Binder design against a bacterial SCP2 domain-containing protein

A tryptophan on a short helix is the landmark of this site on the target, a bacterial SCP2 domain-containing protein. Around it lie a phenylalanine, a strand, loops and further helical surface. All structures and binding effects described here come from computation, not from laboratory measurement.

Target sequence: MTAATRAPSAQAWADAFAEASNTDPEIQAHGKYFTCSYLLDATERSYVVEVQSGRVTNVAVDPGPLDVAYDFAIRASAETWRGFGEPVPAPMFHGIWAATFQRDMRLEGKVLVLMQNLRCITRQIELLRVVGAPV

Starting minibinder sequence: SENSYKIRRLVDEIKMAFLREFKKLSNKNGNFPLNGKDFKKVMKKFFKEMKKIIKKAGLSPEDVKMVLDILDEKLFPDPDFKLASFDFDFDFD

Predicted structure:
Amino acid sequence: MTAATRAPSAQAWADAFAEASNTDPEIQAHGKYFTCSYLLDATERSYVVEVQSGRVTNVAVDPGPLDVAYDFAIRASAETWRGFGEPVPAPMFHGIWAATFQRDMRLEGKVLVLMQNLRCITRQIELLRVVGAPV
Amino acid sequence: SENSYKIRRLVDEIKMAFLREFKKLSNKNGNFPLNGKDFKKVMKKFFKEMKKIIKKAGLSPEDVKMVLDILDEKLFPDPDFKLASFDFDFDFD
């Protein structure tokens, strides 16, 4: 199996997400202390996003269980994540609170780390409208 | 100004009440799953405390709106999930 069948698409997503985040003016303005790692879990696809001082330093595609380490996870079905990836998302797909309250999104791990960085993480989730869903 | 100080103090007090309710759901290591059921439990307890704090402060409706807007900016940057838009009695049954 070659990486071109799925990995180039997932790796292309990972690279695009990092670039979008690293050039985003809101994250640049507010991300001085934005340092954490988190899992974006779309069920059959996942990514670990590593952030240091507002810069995404790595986006690992489908990390194995022995290689995965993160502060918290944001988990949902692929269908829910696809809602976030629409250029103009429908209601309930603009941020994590409504999706957690009314859909199948789940927050796990050190959720207080998520809360401490909420502005920047919310902006990263908004960038899914440009980059596409992490599916 | 004195009103600005009062508003900021109340915002901080309410923010701390919110974080306390999250912390109550933490396991021994500070980790917890948070799903819709758990989130509704946190929000129900938080709204009860927030209403109590706001009522005690005796704010005008305009100042209450200002407090809620600031809290939404700090805690709920999700446009689909705002304190000012919540029907507290219906959303937690």
């Amino acid at each position: 199996m070659t990486a071109a069948t799925r990995a180039p698409s997932a790796q292309a997503w990972a690279d695009a997400f990092a670039e979008a985040s690293n050039t985003d003016p809101e994250i640049q303005a507010h991300g001085k202390y934005f340092t954490c790692s988190y899992l974006l879990d779309a069920t059959e696809r996942s990514y670990v996003v590593e952030v240091q001082s507002g810069r995404v330093t790595n986006v690992a595609v489908d990390p194995g269980p022995l290689d995965v380490a993160y502060d918290f996870a944001i988990r949902a079905s692929a269908e829910t994540w696809r809602g976030f990836g629409e250029p103009v998302p429908a209601p309930m797909f603009h941020g994590i609170w409504a999706a957690t309250f009314q859909r199948d999104m789940r927050l796990e791990g050190k959720v207080l780390v998520l809360m401490q960085n909420l502005r920047c993480i919310t902006r990263q989730i908004e960038l899914l409208r440009v980059v596409g869903a992490p599916v | 100004s004195e009103n600005s100080y009062k508003i900021r103090r109340l915002v901080d007090e309410i923010k701390m009440a919110f974080l306390r309710e999250f912390k109550k759901l933490s396991n021994k290591n500070g980790n917890f799953p948070l799903n819709g059921k758990d989130f509704k439990k946190v929000m129900k307890k938080f709204f009860k405390e927030m209403k109590k704090i706001i009522k005690k402060a005796g704010l005008s409706p305009e100042d209450v709106k200002m407090v809620l807007d600031i809290l939404d900016e700090k805690l709920f940057p999700d446009p689909d999930f705002k304190l000012a838009s919540f029907d507290f009695d219906f959303d937690f049954d």

The tryptophan is target W97. Every mutation is in the binder, and each step is compared with the working design, the best so far, which at first is the starting sequence.

1. Q: What does G30L/N31L/K40L/D80N do? A: Predicted affinity is far lower, and no reliable complex emerges. Binder D80 had hydrogen-bonded to target H94 and the M92 backbone, and binder N31 to the target K110 backbone. Disturbing these polar contacts may be responsible, though no single mutation can be blamed. The starting design stays.

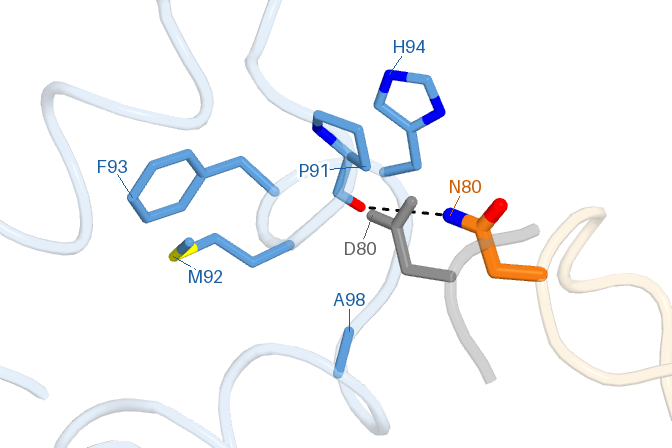
D80N near target P91, M92 and H94, with the old side chain gray, the new one orange and target residues blue. Throughout, dashed lines are the polar contacts of just the one model drawn; the discussion ignores those that don't recur across predictions.

2. Q: How does L34V/P77D fare? A: It is predicted to impair binding and is dropped. Binder position 34 loses its backbone hydrogen bond and packing with target L107. Binder P77 had rested on target L118 and T122, whereas aspartate brings a negative charge close to target E126, a plausible source of repulsion.

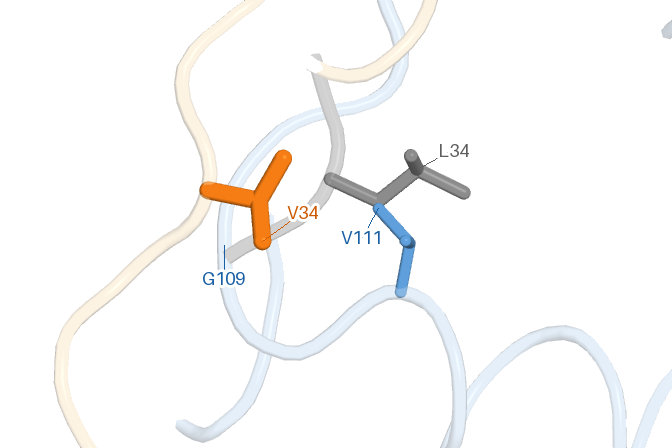
L34V near target G109 and V111, with the old binder overlaid on the new pose.

3. Q: What follows from F18L/F22Y/F32L/D78N? A: The set is expected to reduce affinity sharply, and its placement is uncertain. The three binder phenylalanines had covered target M115, W97 and V111, while binder D78 hydrogen-bonded to the backbone of target W97 and A98. Asparagine may suit that backbone less well than a charged carboxylate. Nothing is kept.

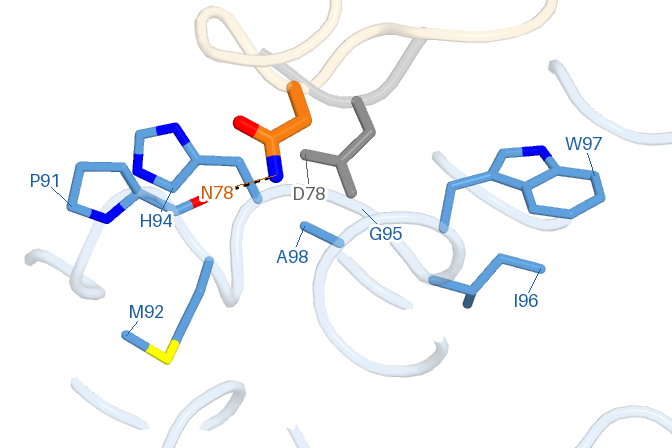
D78N beside target G95, W97 and A98.

4. Q: What about F32V/P33V? A: Predicted affinity is higher, and this becomes the working design. Binder V32 preserves the backbone hydrogen bond to target G109 and the contact with V111. Binder V33 packs against target E108, which proline only grazed, and binder M43 reaches target F101. Valine favors an extended backbone, which may suit a segment running beside the target's strand.

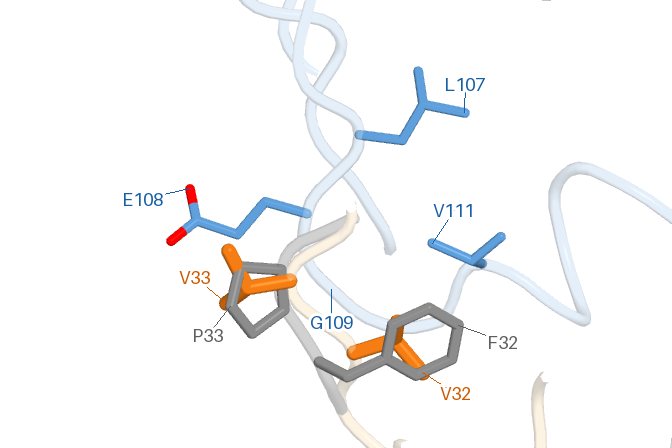
F32V/P33V alongside target L107, E108, G109 and V111.

5. Q: What is the effect of K15F/G36S? A: The pair is predicted to impair binding severely and is discarded. Binder F15 gains a contact with target M115, and position 36 trades its backbone hydrogen bond with target T100 for one to the F101 backbone. Meanwhile, binder D78 shifts from the target W97 backbone toward M92 and F93, a rearrangement that may outweigh the added packing.

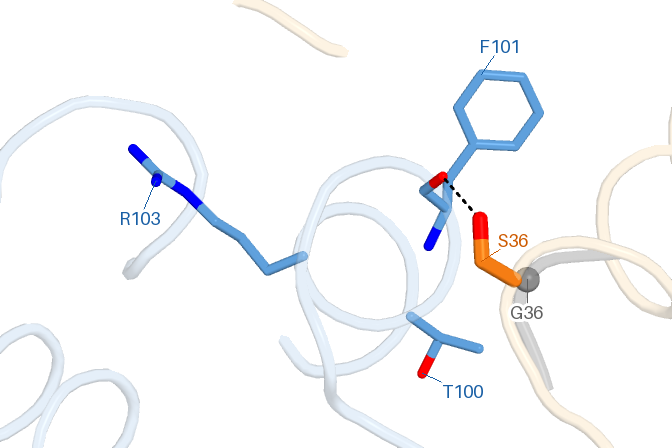
G36S near target T100, F101 and R103.

6. Q: Where does F76G/F90I lead? A: Predicted affinity is much lower, so the working design stands. Binder F76 had packed against target W97, and binder F90 against target F101, but neither replacement maintains that packing. A new salt bridge from binder E73 to target R119 apparently cannot make up for the lost aromatic contacts.

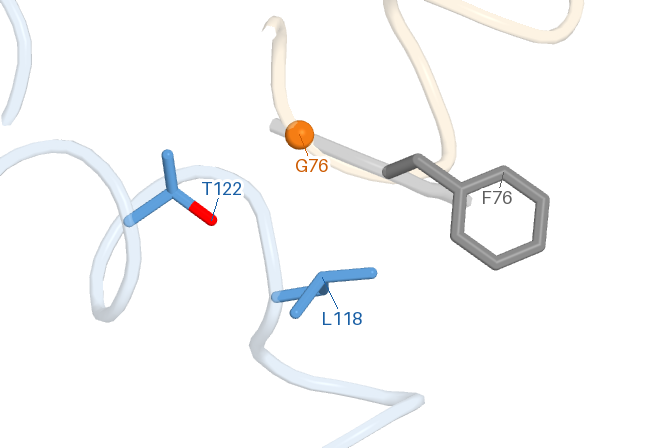
F76G near target L118 and T122, with the old binder overlaid on the new pose.

7. Q: How about L75E/F76L/D78T/F81L? A: These mutations are expected to reduce affinity greatly, leave no dependable pose and are set aside. All four original binder residues touched target W97, L75 and D78 through hydrogen bonds, F76 and F81 through packing. Changing them together probably dismantles the pocket around the tryptophan.

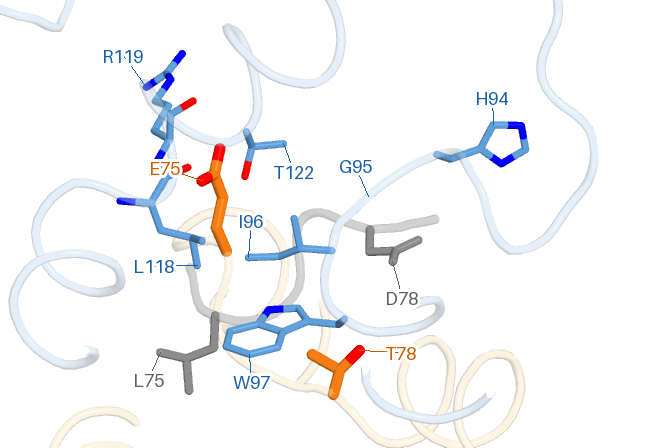
L75E/D78T near target G95, W97 and L118, with the variant overlaid on the earlier pose.

8. Q: What happens with V33N/L75Y/D78H/D80N? A: Predicted affinity is far lower, with no trustworthy complex, and the set is dropped. Binder V33 had packed on target E108, and the two aspartates had hydrogen-bonded along the target stretch from M92 to A98. Losing both carboxylates is a likely cause, although this step cannot isolate it.

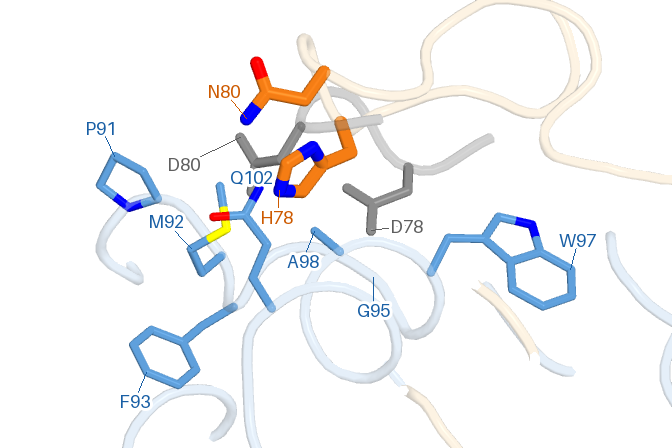
D78H/D80N near target M92, G95, W97 and A98, with the variant overlaid on the earlier pose.

9. Q: What does K40W/F90Y bring? A: It is predicted to impair binding and is not adopted. Binder W40 touches target F101 as lysine did, but binder Y90 and M43 lose their hold on that ring, and binder F81 leaves target A98. The bulky tryptophan may crowd its neighbors, or the tyrosine hydroxyl may fit poorly.

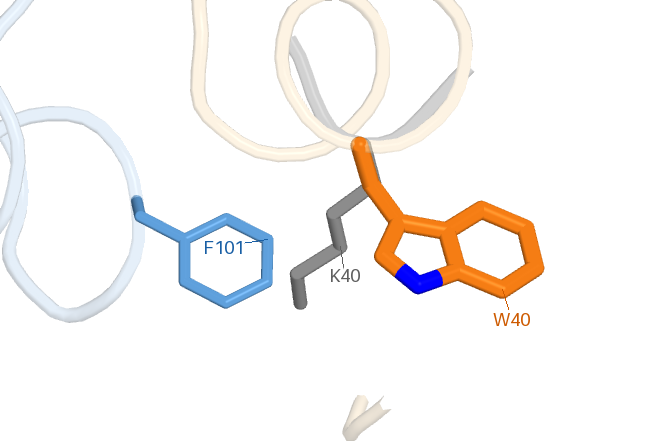
K40W beside target F101.

10. Q: How does F22I/K23V/N35W/D80Y compare? A: Predicted affinity is lower, and the working design is unchanged. Binder position 22 moves from target W97 and V111 to M115, V23 stays on target L112, and W35 gains target R106. Binder Y80 still touches target P91 and H94 but lacks the aspartate's hydrogen bonds. Bonds from binder G36 and D78 also disappear, suggesting that packing poorly replaces these polar contacts.

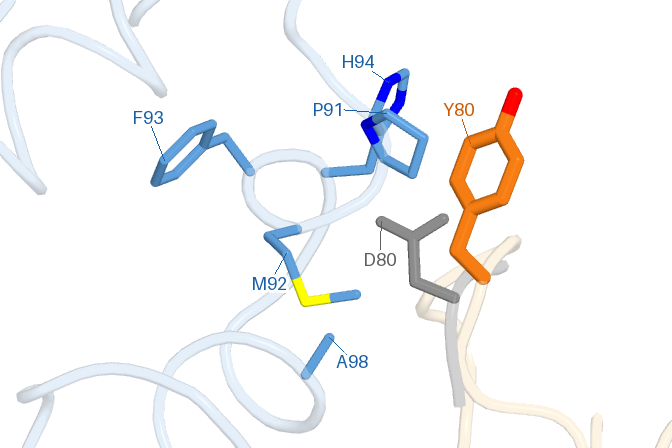
D80Y near target P91, M92 and H94.

11. Q: What comes of K23M/L34V/F39L/P77F? A: The combination is expected to enhance affinity, and all four mutations carry forward. Binder M23 adds target V111 to its L112 contact, and F77 reaches target R119 as well as L118 and T122. Binder L39 still fits against target W97, T100 and F101. Broader nonpolar coverage may explain the gain. Unlike in step 2, binder V34 keeps the backbone bond to target L107, so its behavior seems to depend on accompanying changes.

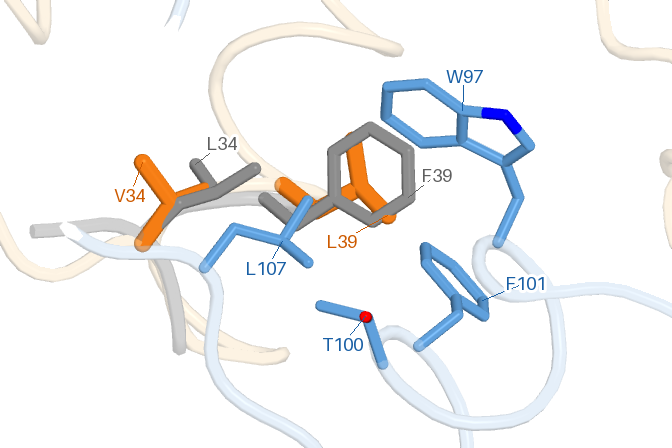
L34V/F39L among target W97, T100, F101 and L107.

12. Q: What does I54L/E73D change? A: Predicted affinity is about the same, and neither mutation is retained. Both are conservative swaps in binder helices, and neither position makes lasting contact with the target before or after.

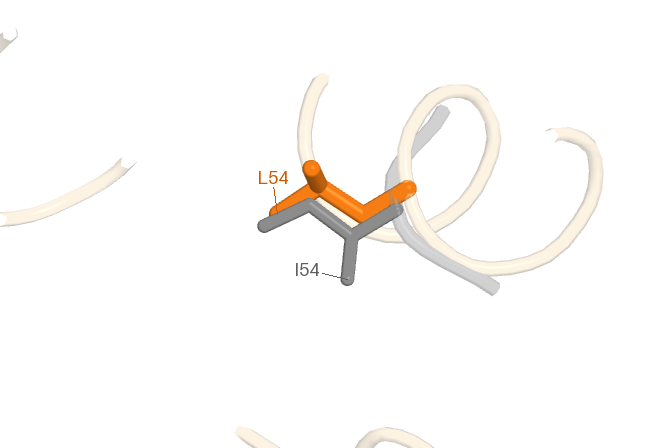
I54L, with no target residue close enough to be drawn.

13. Q: What results from V33E/L39N/P79A/D80T? A: It is predicted to impair binding heavily, yields no reliable placement and is discarded. Binder V33 had touched target R106 and E108, and P79 and D80 had engaged target H94. Placing glutamate near target E108, putting polar asparagine between target W97 and F101, and removing the binder's D80 carboxylate could each contribute.

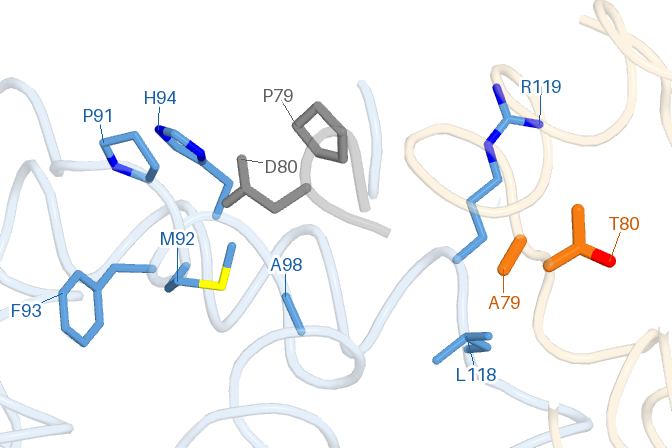
D80T/P79A near target M92, F93 and H94, with the variant overlaid on the earlier pose.

14. Q: How does L10V/F22L/M23L/G36S turn out? A: Predicted affinity is higher, making this the working design. Binder L22 keeps target V111 and M115 but releases W97, L23 keeps only target V111, and V10 stays out of the interface. Binder S36 bonds to the target F101 backbone in place of T100, and binder N31 regains target G109. These contacts do not clearly explain the gain, but they show that G36S, also present in step 5, can be accommodated.

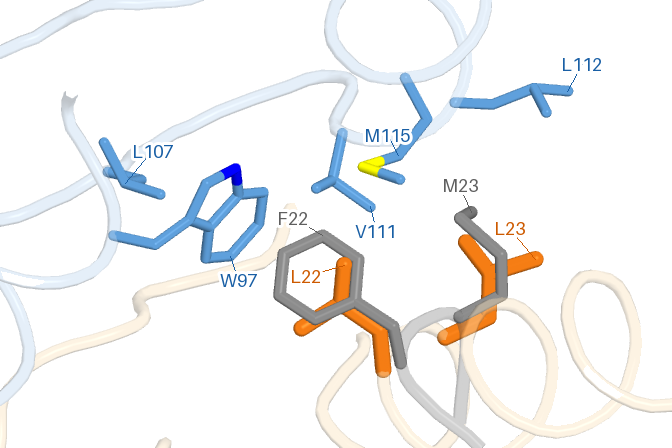
F22L/M23L near target W97, V111, L112 and M115.

15. Q: And N35D/K56R? A: The pair is expected to reduce affinity substantially and is dropped. Binder position 56 stays clear of the target, while position 35 shifts its glancing contacts from target T100, M105 and R106 to L107 and E108. Binder V34 gains target G109 and V111, but F18 loses target W97, and L19 loses target L112 and M115. The new charge near target E108 may displace the binder.

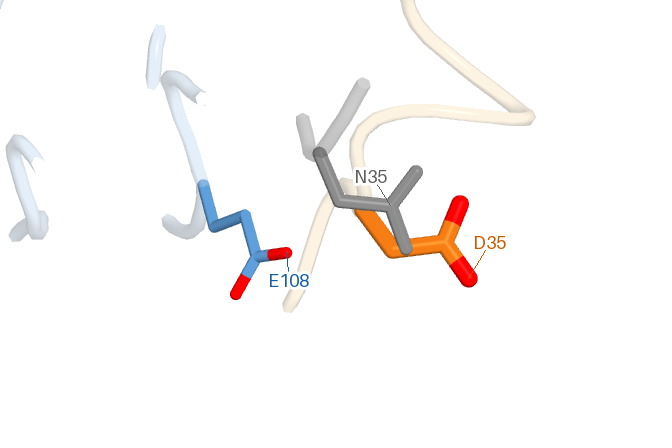
N35D near target E108, with the old binder overlaid on the new pose.

16. Q: What does L19Y/V32F/F77Q/F81M do? A: Predicted affinity is much lower, and none of it is kept. Binder F32 retains the backbone bond to target G109, but Y19 gives up target L112, Q77 loses target T122, and M81 loses target F101. Thinner packing on several patches probably adds up.

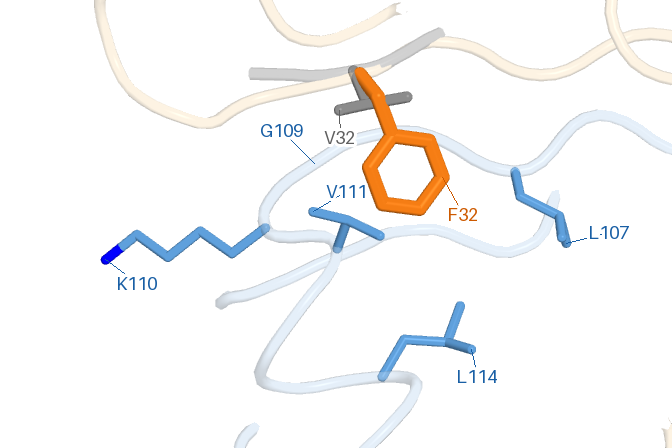
V32F near target L107, G109 and V111.

The best design overall comes from step 14, with a confidently modelled interface and far higher predicted affinity than the start. It carries L10V/F22L/K23L/F32V/P33V/L34V/G36S/F39L/P77F.

Final sequence: SENSYKIRRVVDEIKMAFLRELLKLSNKNGNVVVNSKDLKKVMKKFFKEMKKIIKKAGLSPEDVKMVLDILDEKLFFDPDFKLASFDFDFDFD

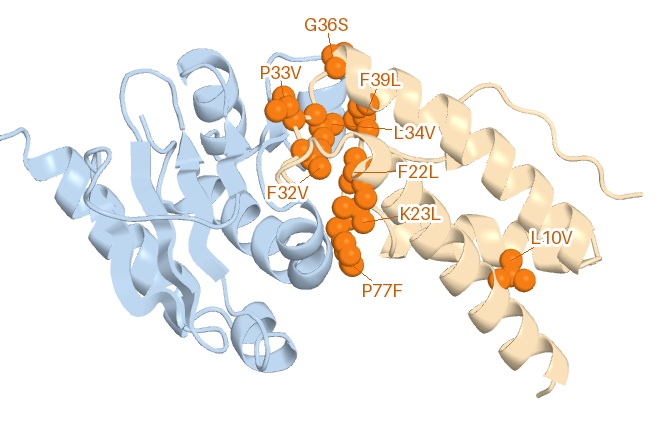
The final complex, with the target pale blue, the binder pale orange and side chains that differ from the start as orange spheres.

What this target wants, as the predictions have it, is nonpolar cover for its W97 and F101, supplied by binder F18, L39, F76 and F81. They favor binder leucines at 19, 22 and 23 against target V111, L112 and M115, and phenylalanine at 77 across target L118, R119 and T122. Valines at binder positions 32 to 34 suit the target's strand edge, with backbone hydrogen bonds to target L107 and G109.

The predictions also favor keeping binder D78 and D80, which hydrogen-bond to the target backbone and, for D80, to target H94. Every variant replacing either has lower predicted affinity, though always alongside other mutations. They argue against acidic residues near target E108 or E126, polar replacements at binder 39 or 77, and stripping the aromatic rings from binder 76 and 81. Since mutations always come in groups, these preferences remain inferences.